User: How does a small helical protein grip a surface that mixes oily and aromatic side chains with acidic groups and exposed loop backbone? The target is a glutaredoxin from Eubacteriales, and the binder is a 72-residue minibinder.

Target sequence: MKPLHLEVIYAGDHNLSCFYMAEVVEAVAPLFKNSLTWDRVYILKKDGARRFYELSVGLYGEEGVRKKQQYAPIPSIFADGRLLFDQIPPVEELTEAIAGILKTGGE

Starting binder: SEEFLEIPEFRRAYLELFRAIRQFVRESAKISSEEYREFRRLLDELPAAEYDYEAYLRAVKKLYRYLERVLQ

Structure prediction before any mutation:
């Protein structure tokens, strides 16, 4: 069974909203142990910028990103490449969302 | 950008705020919905740092003082 992978779109620690969102994920993640992995997508670094672009294309299509400059929200949480939260959730809300995904089979 | 974090007063305020945010998250079961919404409102009201450094520092300190009250 593959773990669910969360990605937090992350400008840097200086961005208080990014810091807060990552802290929420860090607090929730231990509850799910081997069922959940997560990482920060550091959008100002080369690999993170590439991933940020990919996730944004998933939301808006290649044209939306290239021509209309529509990007994933910063910060936001993606679960297996799909947008899960575009605003910082409370700990309880994130916990329920993850549990719901894992219960329905985590496809 | 991060250049205002080179200012000692600003760096100290950020470090204090980081600790308070971490505690606020870890104690979420004790935080009411009203307290959560007020924190989010204060966080969302932060001005752009490049526009007015002193206003931003005041907003950061205001946010810290709020968290300090809630967490006591």
């Amino acid at each position: 069974m593959k773990p669910l992978h969360l990605e937090v779109i992350y400008a840097g620690d200086h961005n208080l909203s990014c810091f807060y969102m990552a802290e929420v994920v860090e607090a929730v993640a231990p509850l799910f142990k081997n069922s959940l992995t997560w990482d920060r997508v550091y959008i100002l670094k080369k690999d993170g910028a590439r991933r940020f672009y990919e996730l944004s294309v998933g939301l808006y299509g290649e044209e939306g990103v290239r021509k209309k400059q529509q990007y994933a929200p910063i910060p936001s949480i993606f679960a297996d490449g799909r947008l899960l939260f575009d605003q910082i959730p409370p700990v309880e809300e994130l916990t329920e969302a993850i549990a719901g995904i894992l219960k329905t089979g985590g496809e | 950008s991060e250049e205002f974090l080179e200012i000692p007063e600003f760096r100290r305020a950020y470090l204090e705020l980081f600790r308070a945010i971490r505690q606020f998250v870890r104690e979420s079961a004790k935080i009411s919905s009203e307290e959560y919404r007020e924190f989010r409102r204060l966080l969302d009201e932060l001005p752009a740092a490049e526009y007015d450094y002193e206003a931003y520092l005041r907003a950061v300190k205001k946010l810290y003082r709020y968290l300090e009250r809630v967490l006591q």

Expert: It has to cover the nonpolar groups while giving partners to any polar groups it takes out of water. All structures here, and all gains, losses or ties in binding, are computed rather than measured. Each design is made from and compared with the reference, the best binder so far, initially the starting one.

User: With valine in place of Arg22, does the binder attach better?

Expert: No, it is predicted to attach less well. Arg22, on the binder's second helix, lies against the target's Glu23 and forms a salt bridge with it. Short, uncharged valine cannot pair that way, a likely cause, though this design has no reliable bound structure.

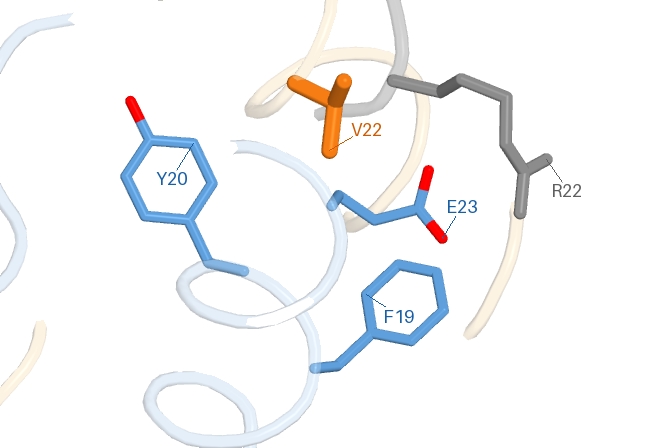
Valine (orange) in place of Arg22 (gray), with the target's Phe19, Tyr20 and Glu23 (blue). Each close-up shows one of several predicted models, with close polar atoms joined by dashes; the text follows the consensus of the predictions, so the two can differ.

User: Does valine in place of Leu43 make the association less stable?

Expert: No, predicted stability is about the same, so the reference stays. On the third helix, leucine touches the target's Leu16 and Tyr20, whereas valine touches Leu16 and Ser17. The binder's Asp44 also gains a hydrogen bond to that serine, perhaps offsetting the lost contact.

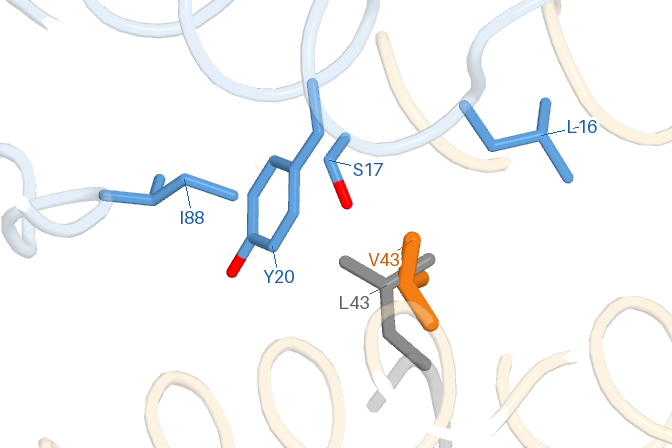
Valine in place of Leu43, with the target's Leu16, Ser17 and Tyr20.

User: Good or bad for binding: glutamate in place of Arg40?

Expert: Bad, by prediction. This third-helix arginine rests on the target's Ile88 and hydrogen-bonds to its backbone. The new design cannot be placed with confidence, but glutamate's inability to donate such a bond may explain the loss.

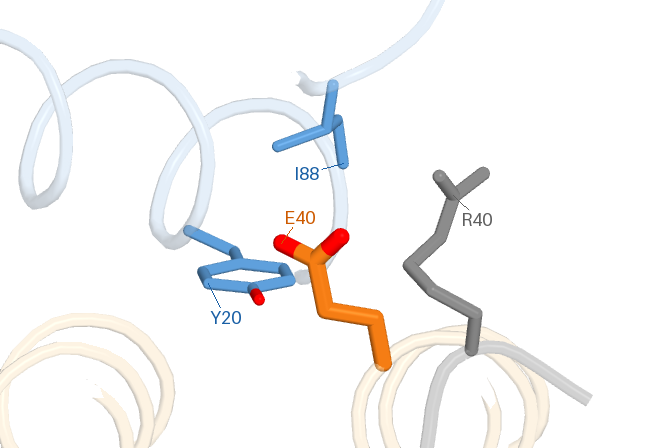
Glutamate in place of Arg40, overlaid on the reference pose, with the target's Tyr20 and Ile88.

User: Does tyrosine in place of Phe24 improve attachment?

Expert: No, computed attachment is weaker. Phe24, on the binder's second helix, only grazes the target's Tyr20. No dependable pose emerges with tyrosine, so the contacts leave the cost of the added hydroxyl unexplained.

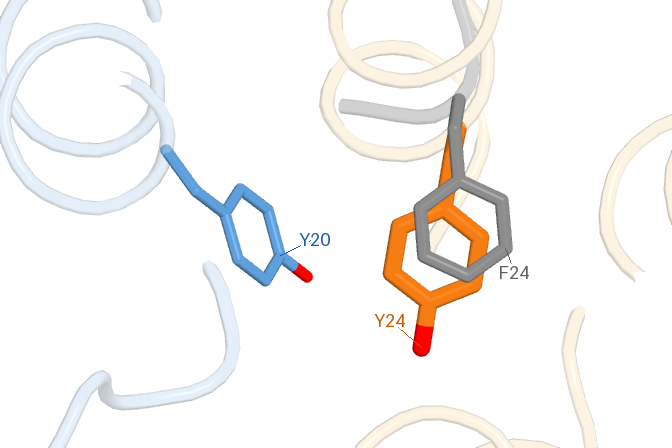
Tyrosine in place of Phe24, with the target's Tyr20.

User: Is the association less stable with phenylalanine in place of Arg22 and isoleucine in place of Val25?

Expert: Yes, it is predicted to be less stable, and its geometry is uncertain. Phenylalanine cannot keep the salt bridge to the target's Glu23, and isoleucine adds bulk where the second helix meets the target's Tyr20, Glu23 and Val24. Either could contribute.

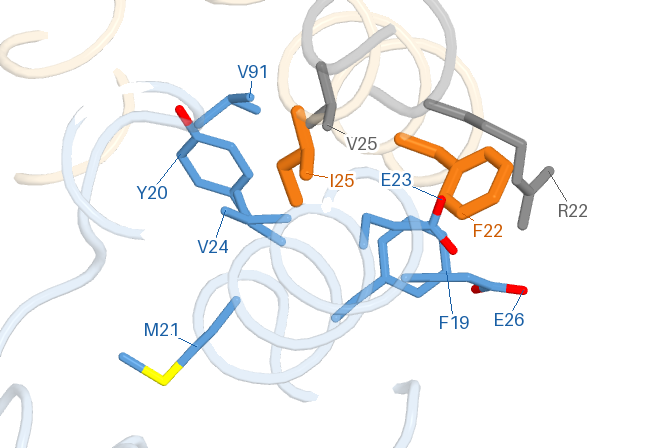
Phenylalanine in place of Arg22 and isoleucine in place of Val25, overlaid on the reference pose, with the target's Tyr20, Glu23 and Val24.

User: Good or bad: leucine in place of Phe18, with alanine in place of Ser33?

Expert: Good, with a large predicted gain, and both carry forward into the new reference. On the second helix, phenylalanine contacts the target's Leu16 and Phe19, while leucine keeps only Phe19. The binder's Tyr14 gains a hydrogen bond to the backbone of the target's Asp13. Position 33, on the third helix, has no lasting target contact either way. The smaller leucine may let the binder settle against the target's loop, but neither substitution is tested alone.

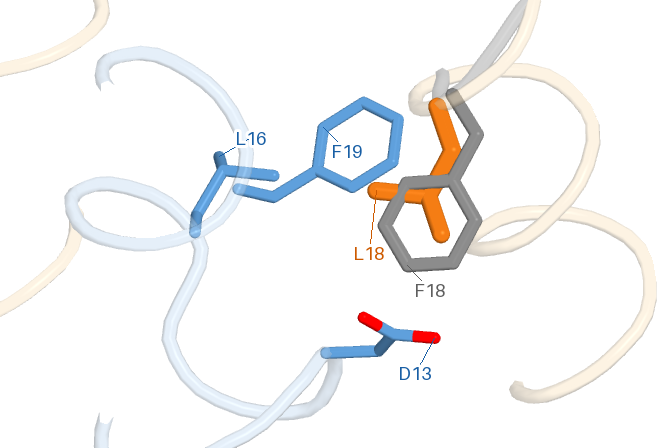
Leucine in place of Phe18, with the target's Asp13, Leu16 and Phe19.

User: Does the binder attach better with valine in place of Pro47?

Expert: Yes, it is predicted to attach better, and this becomes the reference. Proline makes no persistent target contact, and valine just brushes the target's Ser17, which explains little. Valine does restore the backbone NH that proline lacks, so it may steady the binder's third helix.

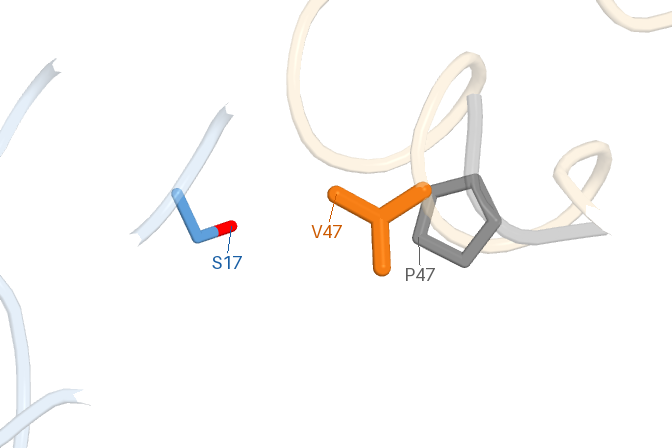
Valine in place of Pro47, with the target's Ser17.

User: Does histidine in place of Tyr14 destabilize the association?

Expert: Yes, modelled stability falls sharply. This second-helix tyrosine hydrogen-bonds to the backbone of the target's Asp13, His14 and Leu16. Histidine still lies against the target's His14 and Leu16 but makes none of those bonds, probably because it is shorter. The binder's Ile21 and Leu43 also lose touch with the target's Leu16, although the binder's Leu18 gains that contact.

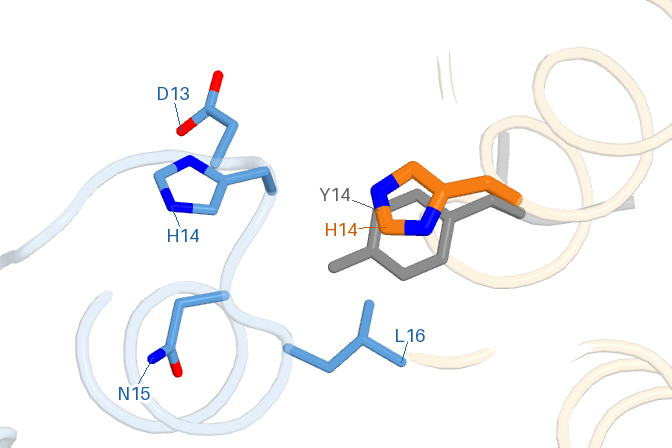
Histidine in place of Tyr14, with the target's Asp13, His14 and Leu16.

User: Good or bad for binding: lysine in place of Leu5, plus glutamate in place of Leu43?

Expert: Very bad, as computed, with no trustworthy pose. The binder's Leu5, on the first helix, covers the target's His14, while its Leu43 meets the target's Leu16 and Tyr20. Burying a charge is costly, so either substitution could be responsible.

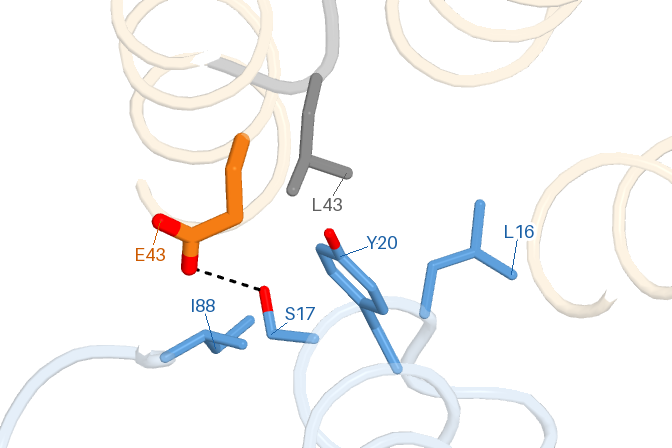
Glutamate in place of Leu43, with the target's Leu16, Ser17 and Tyr20.

User: Is attachment better with alanine in place of Leu18 and methionine in place of Val25?

Expert: No, predicted attachment is far weaker, and the bound arrangement is unresolved. Alanine may be too short to keep leucine's contact with the target's Phe19. Methionine may be too long for valine's place beside the target's Tyr20, Glu23 and Val24. Their effects cannot be separated here.

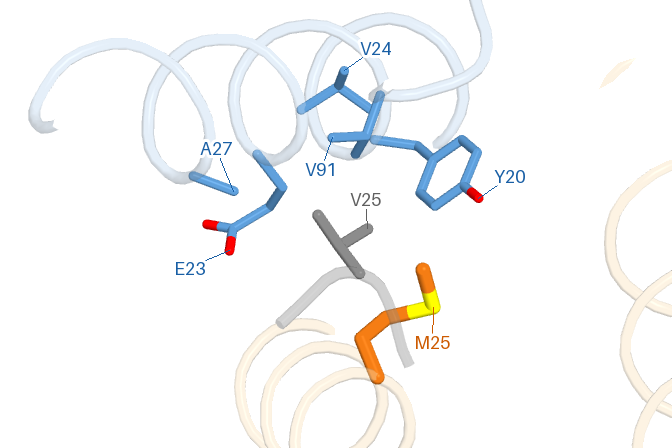
Methionine in place of Val25, with the target's Tyr20, Glu23 and Val24.

User: Does valine in place of Leu18 make the association less stable?

Expert: Yes, much less stable in the prediction. Both side chains touch the target's Phe19, so the contacts do not account for it. Valine branches nearer the backbone and is less suited to a helix, which suggests that shape matters here as well as oiliness.

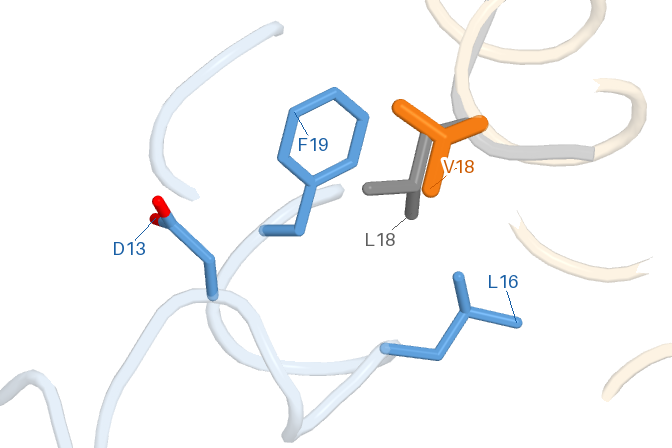
Valine in place of Leu18, with the target's Asp13, Leu16 and Phe19.

User: Good or bad: serine in place of Glu2, with phenylalanine in place of Leu43?

Expert: Neither, by prediction, so they are not kept. On the first helix, serine touches the target's His14 as glutamate does. Phenylalanine retains the target's Leu16 and Tyr20 and also reaches Ser17 and Ile88. The broader contact brings no evident benefit in this pairing.

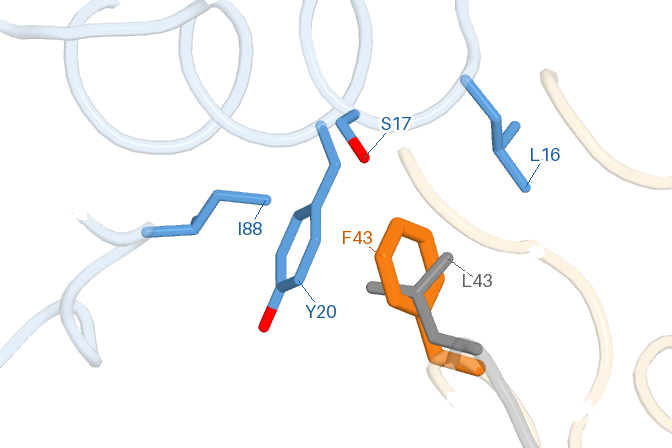
Phenylalanine in place of Leu43, with the target's Leu16, Ser17, Tyr20 and Ile88.

User: Does the binder attach better with only isoleucine in place of Val25?

Expert: No, it is expected to attach less well. Isoleucine meets the same target residues, Tyr20, Glu23 and Val24, so no lost partner explains the result. Its extra carbon may crowd a space that valine already fills.

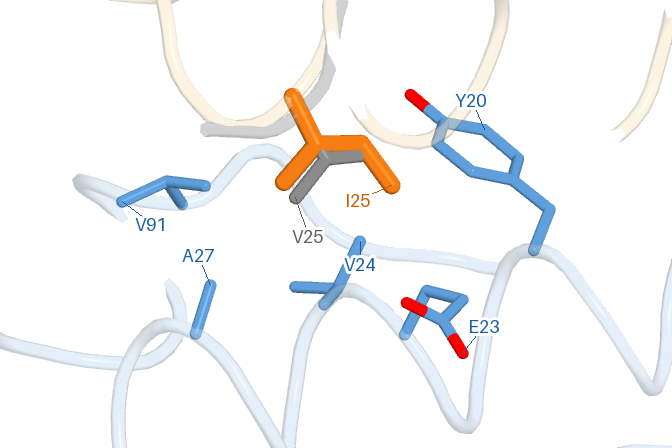
Isoleucine in place of Val25, with the target's Tyr20, Glu23 and Val24.

User: Is the association less stable with serine in place of Leu5?

Expert: Yes, computed stability drops. Leucine leans on the target's His14, whereas small, polar serine keeps no regular contact with the target. The first helix seems to benefit from a nonpolar side chain long enough to reach that ring.

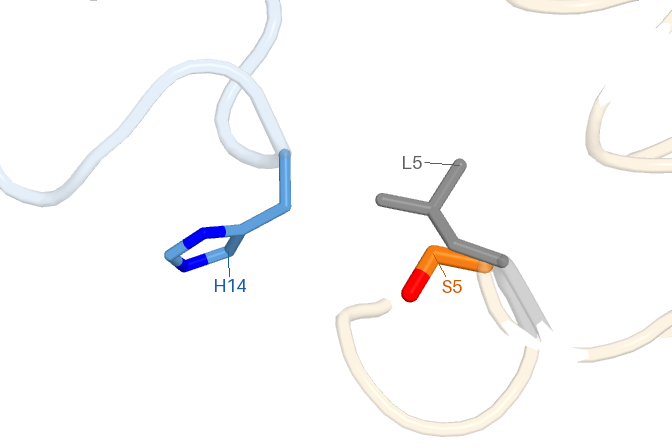
Serine in place of Leu5, with the target's His14.

User: Good or bad for binding: valine in place of Phe39?

Expert: Bad, in the model. Both residues touch the target's Tyr20 from the third helix, but other contacts shift. The binder's Arg40 loses its hydrogen bond to the target's Ile88, and the binder's Leu43 trades the target's Tyr20 for Ser17. The binder's Phe24 now presses on that tyrosine and its Ser28 hydrogen-bonds to the target's Glu92, apparently without making up the difference.

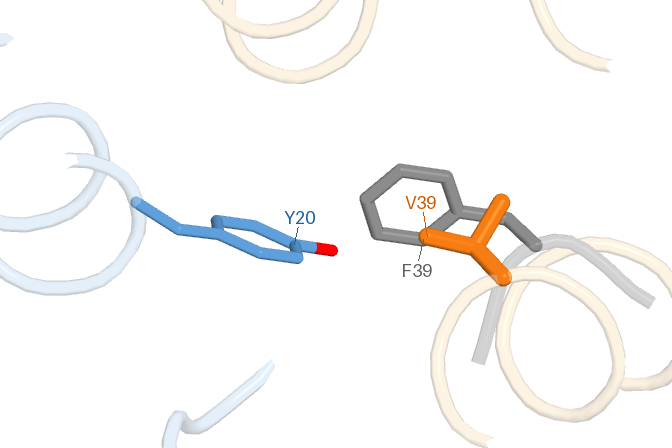
Valine in place of Phe39, with the target's Tyr20.

User: Does tryptophan in place of Tyr36 improve attachment?

Expert: No, predicted attachment is far weaker. This third-helix tyrosine sits against the target's Pro90, and tryptophan reaches the target's Tyr20 as well. However, the binder's Tyr14 and Arg40 lose their hydrogen bonds to the backbone of the target's Leu16 and Ile88, respectively. The larger ring may nudge the binder out of alignment.

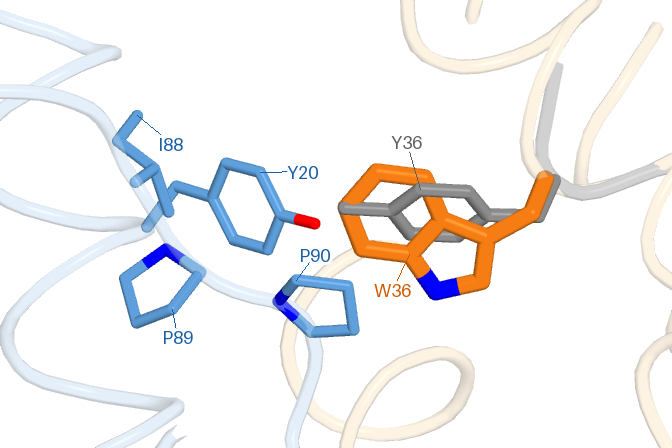
Tryptophan in place of Tyr36, with the target's Tyr20, Ile88 and Pro90.

User: Do methionine in place of Ile31 and alanine in place of Leu46 destabilize the association?

Expert: No, modelled stability is about the same, and the reference stands. Position 31, in a binder loop, has no settled target contact with either residue. On the third helix, alanine only skims the target's Leu16 where leucine packs against it, suggesting that this contact is dispensable.

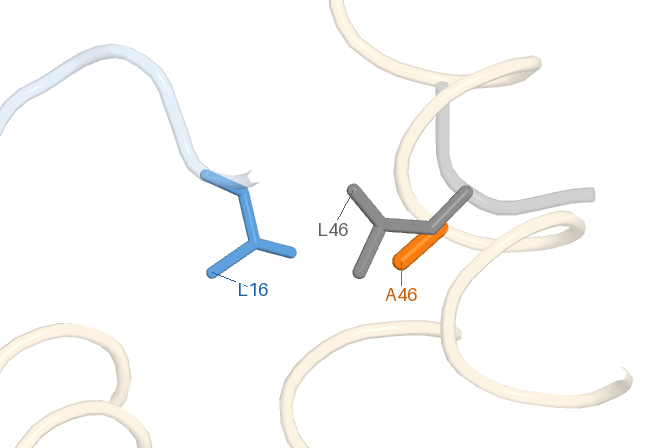
Alanine in place of Leu46, with the target's Leu16.

User: Good or bad: leucine in place of Tyr14, with isoleucine in place of Leu17?

Expert: Very bad, by prediction, with no convincing bound structure. Both original residues contact the target's Leu16 from the second helix. Leucine cannot supply tyrosine's side-chain hydrogen bonding, which fits the histidine result, though isoleucine's different branching may also contribute.

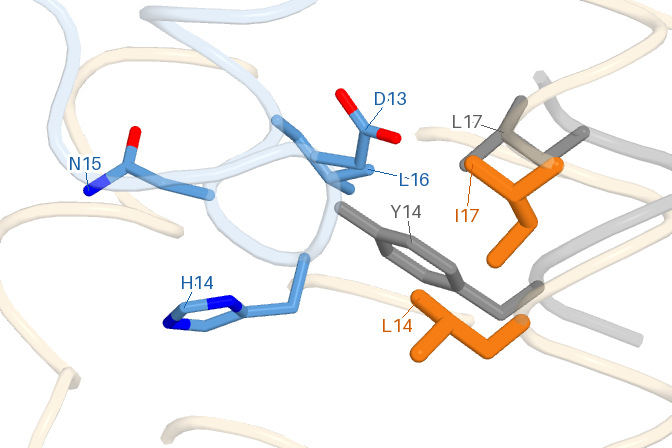
Leucine in place of Tyr14 and isoleucine in place of Leu17, with the target's Asp13, His14 and Leu16.

User: With lysine in place of Leu63, does the binder attach better?

Expert: No, it is predicted to attach far less well, and no clear pose emerges. This fourth-helix leucine has only a glancing contact with the target's Leu16. A charge here may disrupt the binder's own core, an effect the interface contacts cannot confirm.

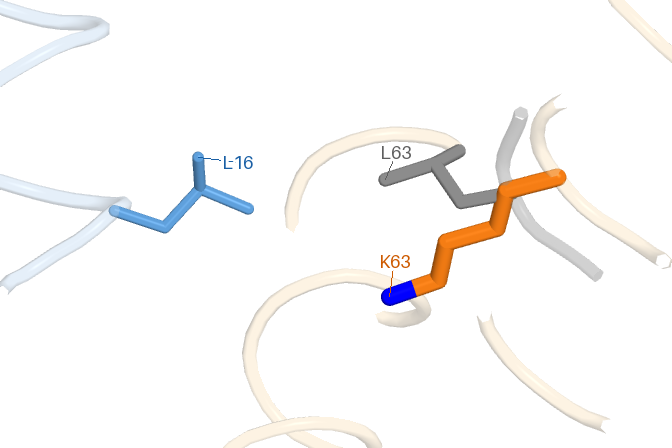
Lysine in place of Leu63, overlaid on the reference pose, with the target's Leu16.

User: Which design ranks highest overall?

Expert: The one with leucine in place of Phe18, alanine in place of Ser33 and valine in place of Pro47. Its predicted binding is far better than the starting binder's, and its interface is modelled with confidence.

Its sequence: SEEFLEIPEFRRAYLELLRAIRQFVRESAKISAEEYREFRRLLDELVAAEYDYEAYLRAVKKLYRYLERVLQ

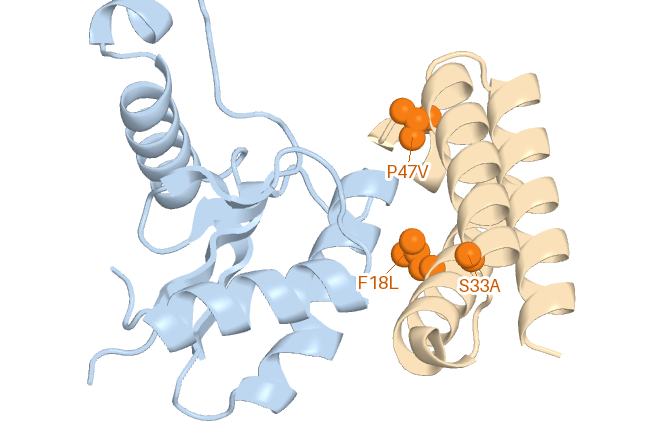
The whole complex, with the target pale blue, the binder pale orange and side chains that differ from the start as orange spheres.

User: What does this target want from a binder?

Expert: The predictions favor a nonpolar face over the target's Leu16, Phe19, Tyr20 and Val24, supplied by the binder's Leu17, Leu18, Ile21, Val25, Phe39 and Leu43. Around it, they favor binder residues that serve polar groups: Tyr14 for the backbone around the target's His14, Arg22 for the target's Glu23, and Arg40 for the backbone of the target's Ile88. The binder's Leu5 adds cover for the target's His14.

Fit appears to matter more than added contact. Among the residues tried on the binder, the preferred ones are leucine at 18 (introduced alongside alanine at 33), phenylalanine at 24 and 39, valine at 25, tyrosine at 36 and valine at 47. Positions 43 and 46 seem more tolerant of other nonpolar side chains. The predictions argue against removing the polar anchors, enlarging 25 or 36, shrinking 18 or 39 to valine, keeping proline at 47, and putting charges where leucines pack, even at 63, which scarcely meets the target.